# Fitting an antibody to a Gp84-like protein

How can an antibody cover greasy side chains while satisfying the polar groups around them? That is the problem on this Gp84-like domain-containing protein from Caudoviricetes, where strands and a helix present valines and leucine among charged residues and hydrogen-bonding backbone.

Target sequence: MFTMTVTQIGTGKTGVVSASARQVVLDHLEASTKRNGFEVTWREPGVEGDVLRDGQIVATWEVTLS

Starting antibody Fv: VH: QVQLQESGPGLVKPSETLSLTCTVSGGSVSSSDYAWGWIRQPPGKGLEWIGSILDNEIIDYNPSLKSRVTISVDTSKNQFSLKMNSMTAADTAVYYCARGAFLEEESWFPSNNPYFDYWGQGTLVTVSS VL: QSALTQPPSVSGAPGQRVAISCTGSSANGRGINDVHWYQQLPRTAPKLLIYGNDKRPSGVPDRFSGSQSGTSASLVITGLQPEDEADYFCQSTFQGSPLRVFGTGTKVTVL

This is the structural model for those sequences.
């Protein structure tokens, strides 16, 4: 299982989703952020990065294998 | 208004598989805006989340039940289902289906920390020989 | 392991104020996310009462209010009415976990 964790800057609150394939959680992150006007960037492709609003980092994301 | 209705057998023999279906009306089970969940309540006891599914591919299970639970979606019938293997007397409970919604105000990732805003009426499942 | 602990019962006379605590504990010391509250009248399904710590869905009276601080949350009922006699459950997730956890439940008795 691949687990996507999105962590809000400042509060530490999280969203967590899991799927059998890495691309499924990545596609969900992209669809959700685009629908809400956010941008996703990578520090490491498919593994971790940031969520931005108006050029400011508002969350971090990470994919782990469990 | 969204309505959820559980259906399935009320009696299951020990070691057999429980199969329940939730029919959704007034909304779409394929919407990526909602998580579709199963929650149970043993008689006189509290609520236990079993698992939730989003788009038939994003599935989260209670770790204590994960080895024997499968949740799936049938978009053509607008239903989602629960299968639970190896039933025992400890699995006797009222089983609820519910819709999980997400906070719009946090608008950065709406699929985190859902709240269950619509519930089915529940169905009692008794595990007895 | 991870639990949301509530008092087993609270009671009050009609018109009084009662408060229900919901306290998170985790083996790893993880915090909790936003807290939601459900009311369960006898022999009925749970009903959403408060979501996102302090938000009321349409149709929930303003005598119900919620708050969160750290790993604890509180549901307050003011102006207690006989129809408020029910079981109340908090619900959240622990940070970094997909596990939805319901609190242990609180029976509210109206005297």
């Amino acid at each position: 299982m691949f687990t996507m964790t999105v962590t809000q800057i400042g509060t530490g609150k999280t969203g967590v989703v899991s799927a059998s394939a890495r691309q499924v959680v990545l596609d969900h992150l992209e669809a959700s952020t685009k629908r809400n006007g956010f941008e996703v960037t990578w520090r490491e492709p498919g593994v971790e990065g940031d969520v931005l609003r108006d050029g400011q980092i508002v969350a971090t994301w990470e994919v782990t294998l469990s | 208004q969204v309505q959820l209705q559980e259906s399935g057998p009320g009696l299951v023999k020990p070691s057999e598989t429980l199969s329940l279906t939730c029919t959704v009306s007034g909304g779409s089970v394929s919407s990526s805006d909602y998580a579709w969940g199963w929650i149970r309540q043993p008689p006189g006891k509290g609520l236990e989340w079993i698992g939730s599914i989003l788009d038939n591919e994003i599935i989260d299970y209670n770790p204590s039940l994960k080895s024997r639970v499968t949740i799936s979606v049938d978009t053509s019938k607008n239903q989602f289902s629960l299968k639970m293997n190896s039933m025992t007397a400890a699995d006797t409970a009222v089983y609820y289906c519910a819709r999980g919604a997400f906070l719009e105000e946090e608008s950065w990732f709406p699929s985190n920390n859902p709240y269950f805003d619509y519930w089915g009426q529940g169905t009692l499942v008794t595990v007895s020989s | 392991q991870s639990a949301l602990t509530q008092p087993p019962s609270v009671s009050g006379a009609p018109g009084q104020r009662v408060a229900i605590s919901c306290t998170g504990s985790s083996a790893n010391g993880r915090g909790i996310n936003d807290v939601h509250w459900y009311q369960q009248l006898p022999r009925t399904a749970p009903k959403l009462l408060i979501y996102g710590n302090d938000k009321r869905p349409s149709g929930v009276p303003d005598r119900f209010s919620g708050s969160q601080s750290g790993t604890s949350a509180s549901l307050v009922i003011t102006g207690l009415q006989p129809e408020d006699e029910a079981d109340y459950f908090c619900q959240s997730t622990f940070q970094g976990s997909p596990l939805r956890v319901f609190g242990t439940g609180t029976k509210v008795t109206v005297l």

All structures and outcomes here are computed, so however plausible, they remain predictions. Numbering runs sequentially along each chain. Antibody residues are marked heavy or light, and all others belong to the target. Each design is compared with the working design, the best so far.

## Heavy S107G and light D34S

What happens when both side chains shrink? The design ranks lower than the start. Heavy Ser107 only grazes Asn36, but light Asp34 forms a salt bridge with Lys13. The mutant cannot be placed reliably, and losing that charge pair is a plausible cause.

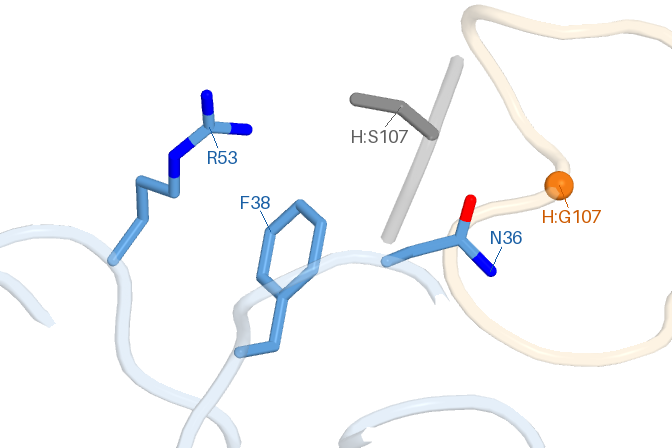
Heavy S107G, laid onto the earlier pose near Asn36, Phe38 and Arg53, with the old side chain gray, the new orange and target residues blue. Dashes in these pictures mark polar contacts in a single prediction; only those that persist from model to model count as bonds in the text.

## Heavy N112H and Y115L

How do these CDR-H3 mutations fare? They rank higher, and the pair becomes the working design. Heavy Asn112 lies against Gly15, whereas histidine rests on Thr14. Heavy position 115 has no lasting contact either way. The ring may cover the strand better, though neither mutation is tested alone.

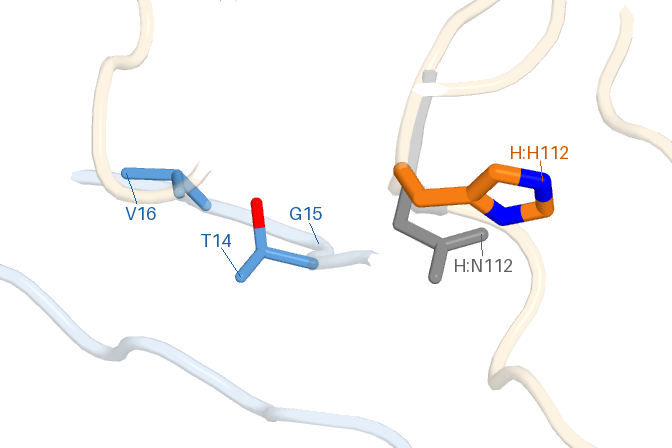
Heavy N112H beside Thr14, Gly15 and Val16.

## Heavy D60S and light D34R

What follows from replacing both aspartates? The result scores far below the working design, with no dependable pose. Heavy Asp60 had touched Val17 and hydrogen-bonded to the backbone and side chain of Ser18. Serine may fall short of them, while light Arg34 would put a positive charge beside Lys13.

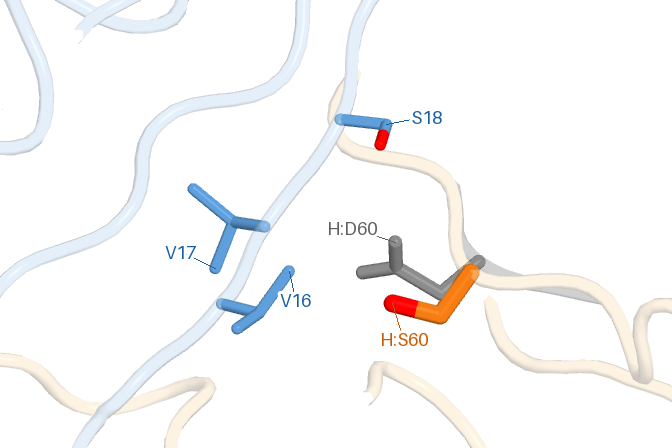
Heavy D60S near Val16, Val17 and Ser18.

## Heavy D60V, heavy S107H and light Q95T

Do these mutations suit the strands? Together they rank lower. Heavy Val60 cannot replace the hydrogen bonds to Ser18, heavy His107 drops serine's bond to Gln8, and light Thr95 only skims Gly12 and Lys13, where glutamine rested. New hydrogen bonds to His28 and Arg35 elsewhere apparently do not compensate.

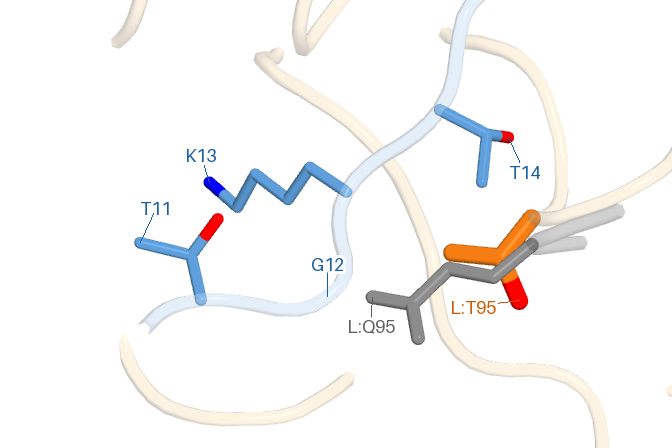
Light Q95T with target residues Thr11 through Thr14.

## Heavy E57M, I58R and D60S

How does this CDR-H2 sequence compare? It ranks much lower, and its placement is uncertain. Heavy Glu57 had leaned on Val24, and heavy Ile58 on Val17 and His28. Arginine would bring charge into a largely nonpolar patch, while serine again replaces the aspartate that bonds to Ser18.

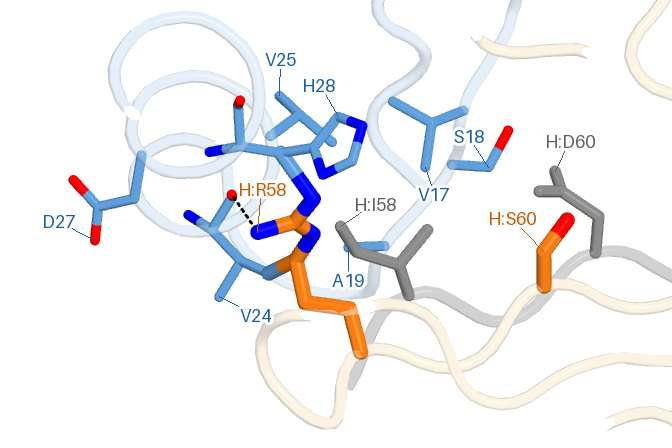
Heavy I58R and D60S near Val17, Ser18, Val24 and His28.

## Heavy E57D and light F94V

What does trimming these side chains do? The design scores below the working one. Heavy Asp57 keeps glutamate's charge but hardly reaches Val24, suggesting that length matters. Light position 94 brushes Thr14 before and after. Hydrogen bonds to Ser18 and Thr14 also disappear elsewhere.

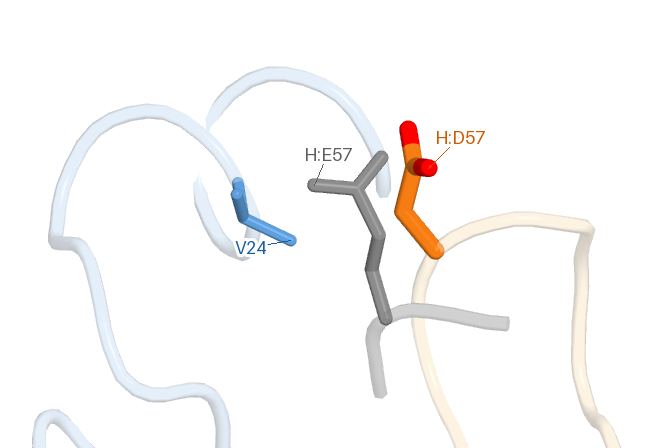
Heavy E57D beside Val24.

## Heavy S32W and I59T

What comes of tryptophan in CDR-H1 and threonine in CDR-H2? The pair ranks lower. Heavy Ser32 just reaches Arg35, while tryptophan settles against Asp27 and His28. The pose shifts, and heavy position 59 loses its backbone hydrogen bond with Ser18. The bulky ring may gain its contacts by displacing others.

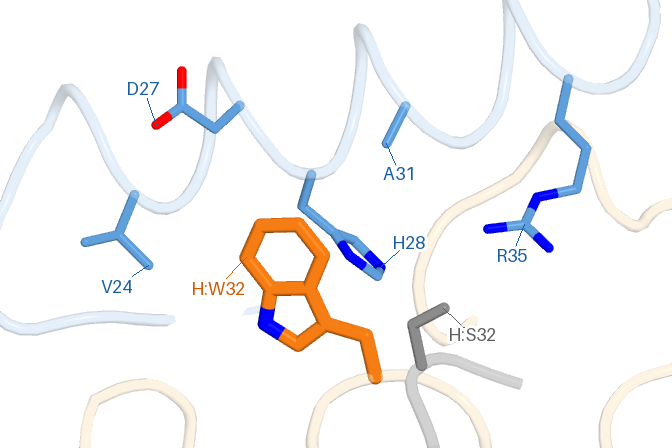
Heavy S32W near Asp27, His28 and Arg35.

## Heavy D60H, light F94Y and light Q95K

Where does this trio land? It scores above the working design and replaces it. Heavy His60 keeps aspartate's contacts with Val17 and the Ser18 backbone, though not the Ser18 side chain. Light Tyr94, like phenylalanine, only brushes Thr14. Light Lys95 gives up Lys13, stays against Gly12 and adds a hydrogen bond to the Thr11 backbone.

Lysine's reach may help, but the credit is shared. The gain comes despite heavy Ile59 losing its backbone bond to Ser18.

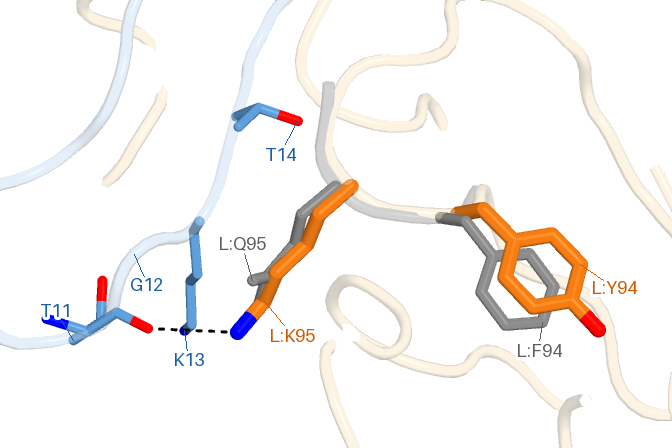
Light Q95K and F94Y along Thr11, Gly12, Lys13 and Thr14.

## Heavy F109D and light G96D

How are two new aspartates received? The design ranks far lower, and no reliable pose emerges. Heavy Phe109 had filled a hydrophobic pocket lined by Met4, Val6, Val17, His28 and Leu29, where burying a carboxylate should be costly. Light Gly96 had bonded to Thr14 through its backbone, an approach that a side chain might obstruct.

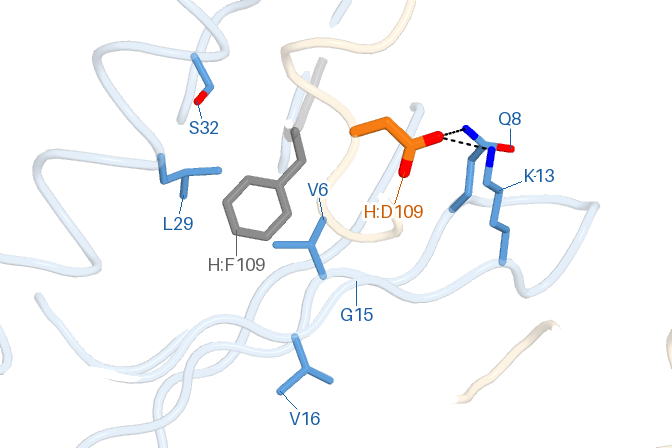
Heavy F109D near Val6, Gly15, Val16 and Leu29.

## Heavy F109L and light R30L

What about leucine at both positions? This ranks lower. Heavy Leu109 is hydrophobic, but retains only Val6 from phenylalanine's broad set of contacts, so size and shape probably matter too. Light Leu30 loses arginine's faint contact with Thr7 and Thr14.

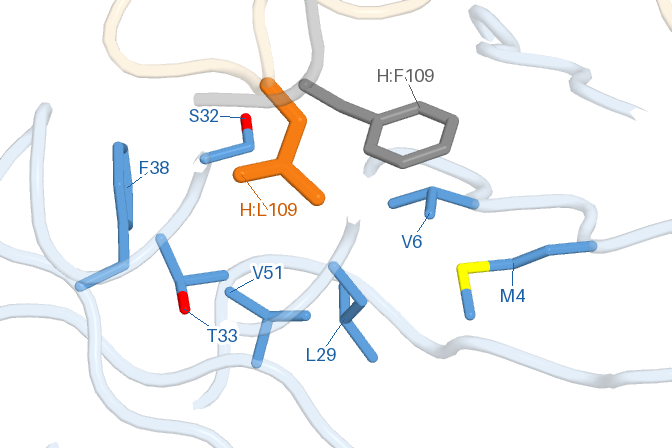
Heavy F109L among Met4, Val6, Leu29 and Phe38.

## Heavy F109L and light K95N

How does the same leucine do with another partner? The combination scores far below the working design. Heavy Leu109 meets Val6, Ser32 and Thr33, leaving most of the pocket. Light Asn95 loses lysine's bond to Thr11, and light Asn33 its bond to Thr14. The steeper fall hints that the light chain's hold on this stretch matters.

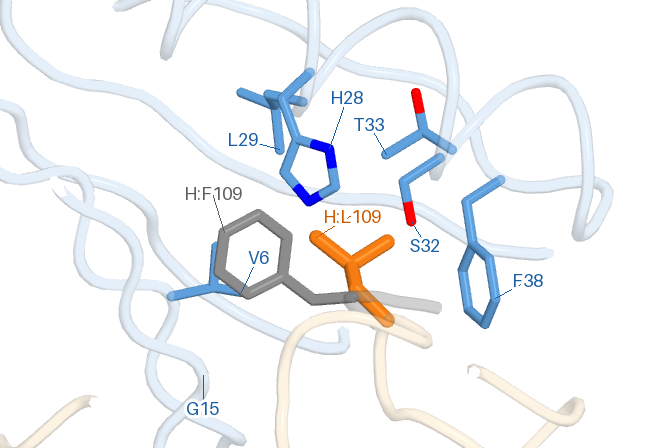
Heavy F109L near Val6, Ser32 and Thr33.

## Heavy S107Q and light N33L

Can these hydrogen-bonding residues be exchanged? The mutant ranks much lower and has no trustworthy placement. In the working design, heavy Ser107 bonds to Asn36, and light Asn33 to both the backbone and side chain of Thr14. Leucine's side chain cannot hydrogen-bond, and glutamine may be too long for serine's place.

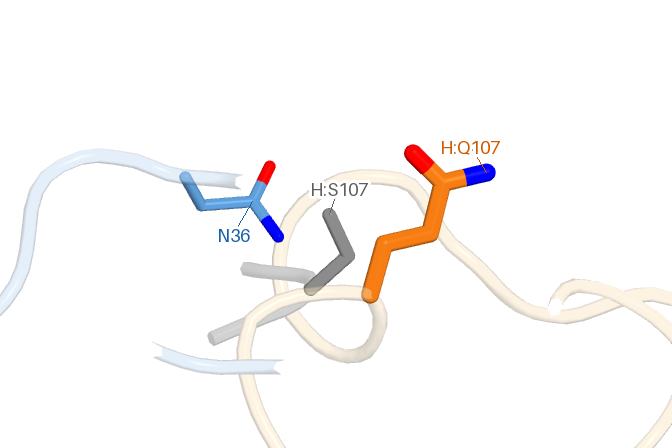
Heavy S107Q beside Asn36.

## Heavy S111Q and light S97K

What if two serines grow longer? The design falls far below the working one. Heavy Ser111 rests on Val17, which glutamine only grazes, and light position 97 stays marginal at Val16. Heavy Pro110 takes over Val17 and Leu29 from heavy Phe109, suggesting an unfavorable rearrangement of CDR-H3.

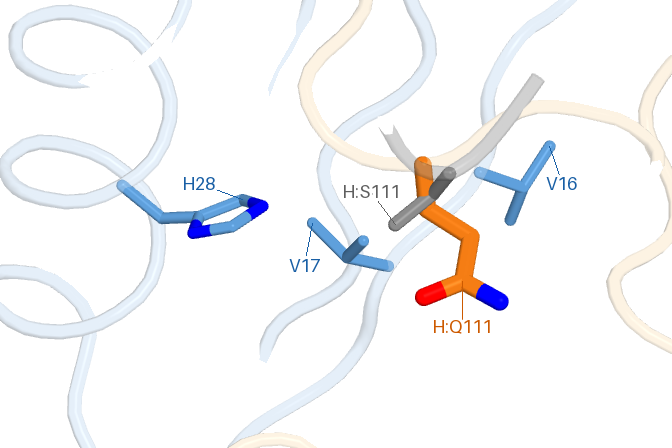
Heavy S111Q near Val16, Val17 and His28.

## Heavy S32G and S111Y

And if one serine shrinks while another turns aromatic? This ranks higher and becomes the working design. Heavy Gly32 bonds to Arg35 through its backbone, replacing serine's bond. Heavy Tyr111 extends beyond Val17 to Val6, Gly15, His28 and Leu29, and hydrogen-bonds to the His28 side chain and the helix backbone.

Heavy Phe109 moves toward Thr33 as tyrosine occupies the pocket. Unlike glutamine, tyrosine offers a broad ring along with its polar tip, which probably helps, although it is not tested alone.

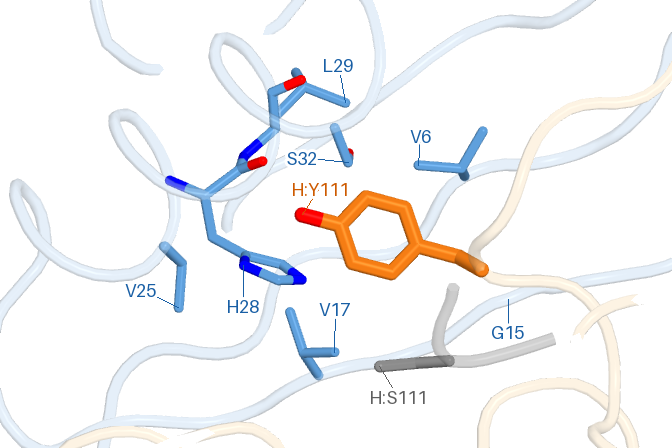
Heavy S111Y among Val6, Val17, His28 and Leu29.

## Heavy F102Y and P114S

What is the effect of these CDR-H3 mutations? They score above the working design and are carried forward. Neither position keeps in touch with the target before or after, so direct contacts do not explain the gain. Heavy Tyr111 now reaches Met4, perhaps because the loop settles differently.

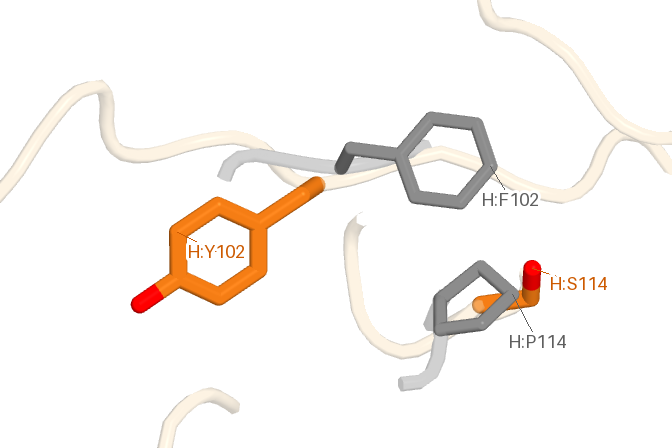
Heavy F102Y and P114S, with no target residue close enough to draw.

## Heavy I58Y and E105D

How does another tyrosine fare alongside a shorter acid? The design ranks far lower. Heavy Tyr58 keeps isoleucine's contacts with Val17, Val24 and His28, adding Ala19 and a bond to the Val24 backbone. Heavy Glu57 loses Val24, and heavy position 105 stays off the target. These contacts do not account for so large a drop.

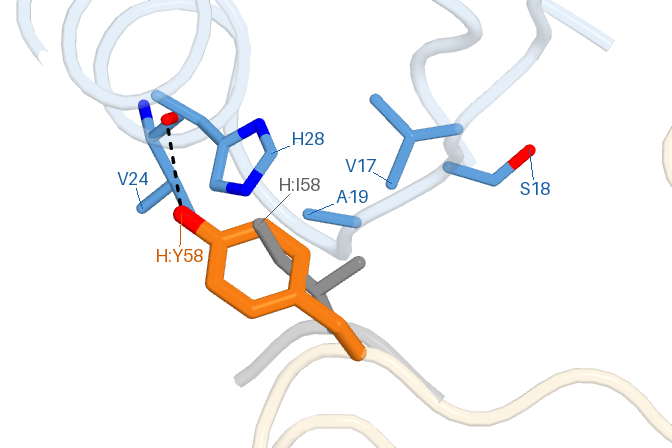
Heavy I58Y near Val17, Ala19, Val24 and His28.

## Heavy H60D, E105D and F109I

What does restoring aspartate do in this company? The set ranks lower. Heavy Asp60 regains the Ser18 side-chain bond but lacks histidine's Val17 contact, and heavy Asp105 again stays clear of the target. Heavy Ile109 leaves phenylalanine's place at Thr33 and Phe38 for Gln8, Lys13 and Thr14, while heavy Trp108 loses Gln8. The loop may need that aromatic ring to stay arranged.

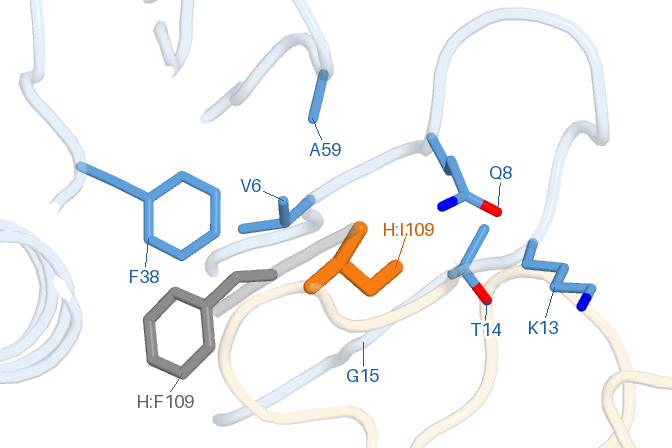
Heavy F109I near Gln8, Lys13, Thr14 and Phe38.

## Light K95H, S97P and P98T

How does this CDR-L3 compare? It scores far below the working design. Light Pro97 sits more fully against Val16 than serine did, and light Thr98 preserves proline's contact there. However, light His95 loses lysine's hold on Thr11 and Gly12, and light Asn33 loses a bond to Thr14. Moving the proline may also reshape the loop.

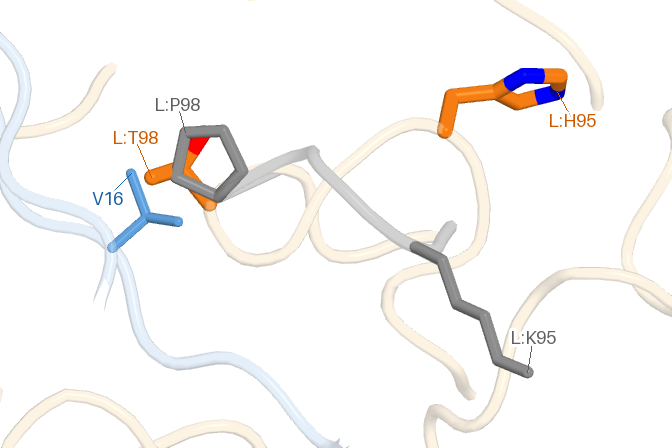
Light K95H and P98T with Val16, the old binder laid onto the new pose.

## The resulting antibody

The best design carries heavy S32G, D60H, F102Y, S111Y, N112H, P114S and Y115L, with light F94Y and Q95K. It ranks far higher than the start, and its interface is predicted with confidence.

Final sequence: VH: QVQLQESGPGLVKPSETLSLTCTVSGGSVSSGDYAWGWIRQPPGKGLEWIGSILDNEIIHYNPSLKSRVTISVDTSKNQFSLKMNSMTAADTAVYYCARGAYLEEESWFPYHNSLFDYWGQGTLVTVSS VL: QSALTQPPSVSGAPGQRVAISCTGSSANGRGINDVHWYQQLPRTAPKLLIYGNDKRPSGVPDRFSGSQSGTSASLVITGLQPEDEADYFCQSTYKGSPLRVFGTGTKVTVL

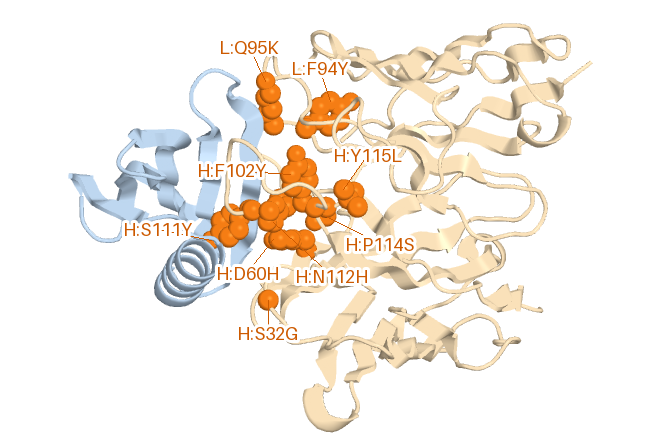
The whole final complex, with the target pale blue, the binder pale orange and side chains that differ from the start as orange spheres.

## What this target wants

The predictions favor an aromatic side chain in the pocket between strands and helix. Heavy Tyr111 fills it and adds hydrogen bonds, flanked by heavy Phe109 at Thr33 and Phe38 and heavy Trp108 at Gln8, Lys13 and Thr14. Heavy Leu54, Ile58 and the long Glu57 cover the patch formed by Val17, Val24 and His28.

Around this core they favor polar partners with the right reach: heavy His60 for the Ser18 backbone, heavy Asp33 for Arg35, light Asp34 for Lys13 and light Lys95 for the Thr11 backbone. Light Asn33 and Gly96 bond to Thr14, while light Pro98 covers Val16.

They disfavor designs with acidic or aliphatic replacements for heavy Phe109, arginine or tyrosine at heavy 58, serine or valine at heavy 60, or lost polar partners along Thr11 to Thr14. Because every mutation comes with others, these preferences are inferences from combinations.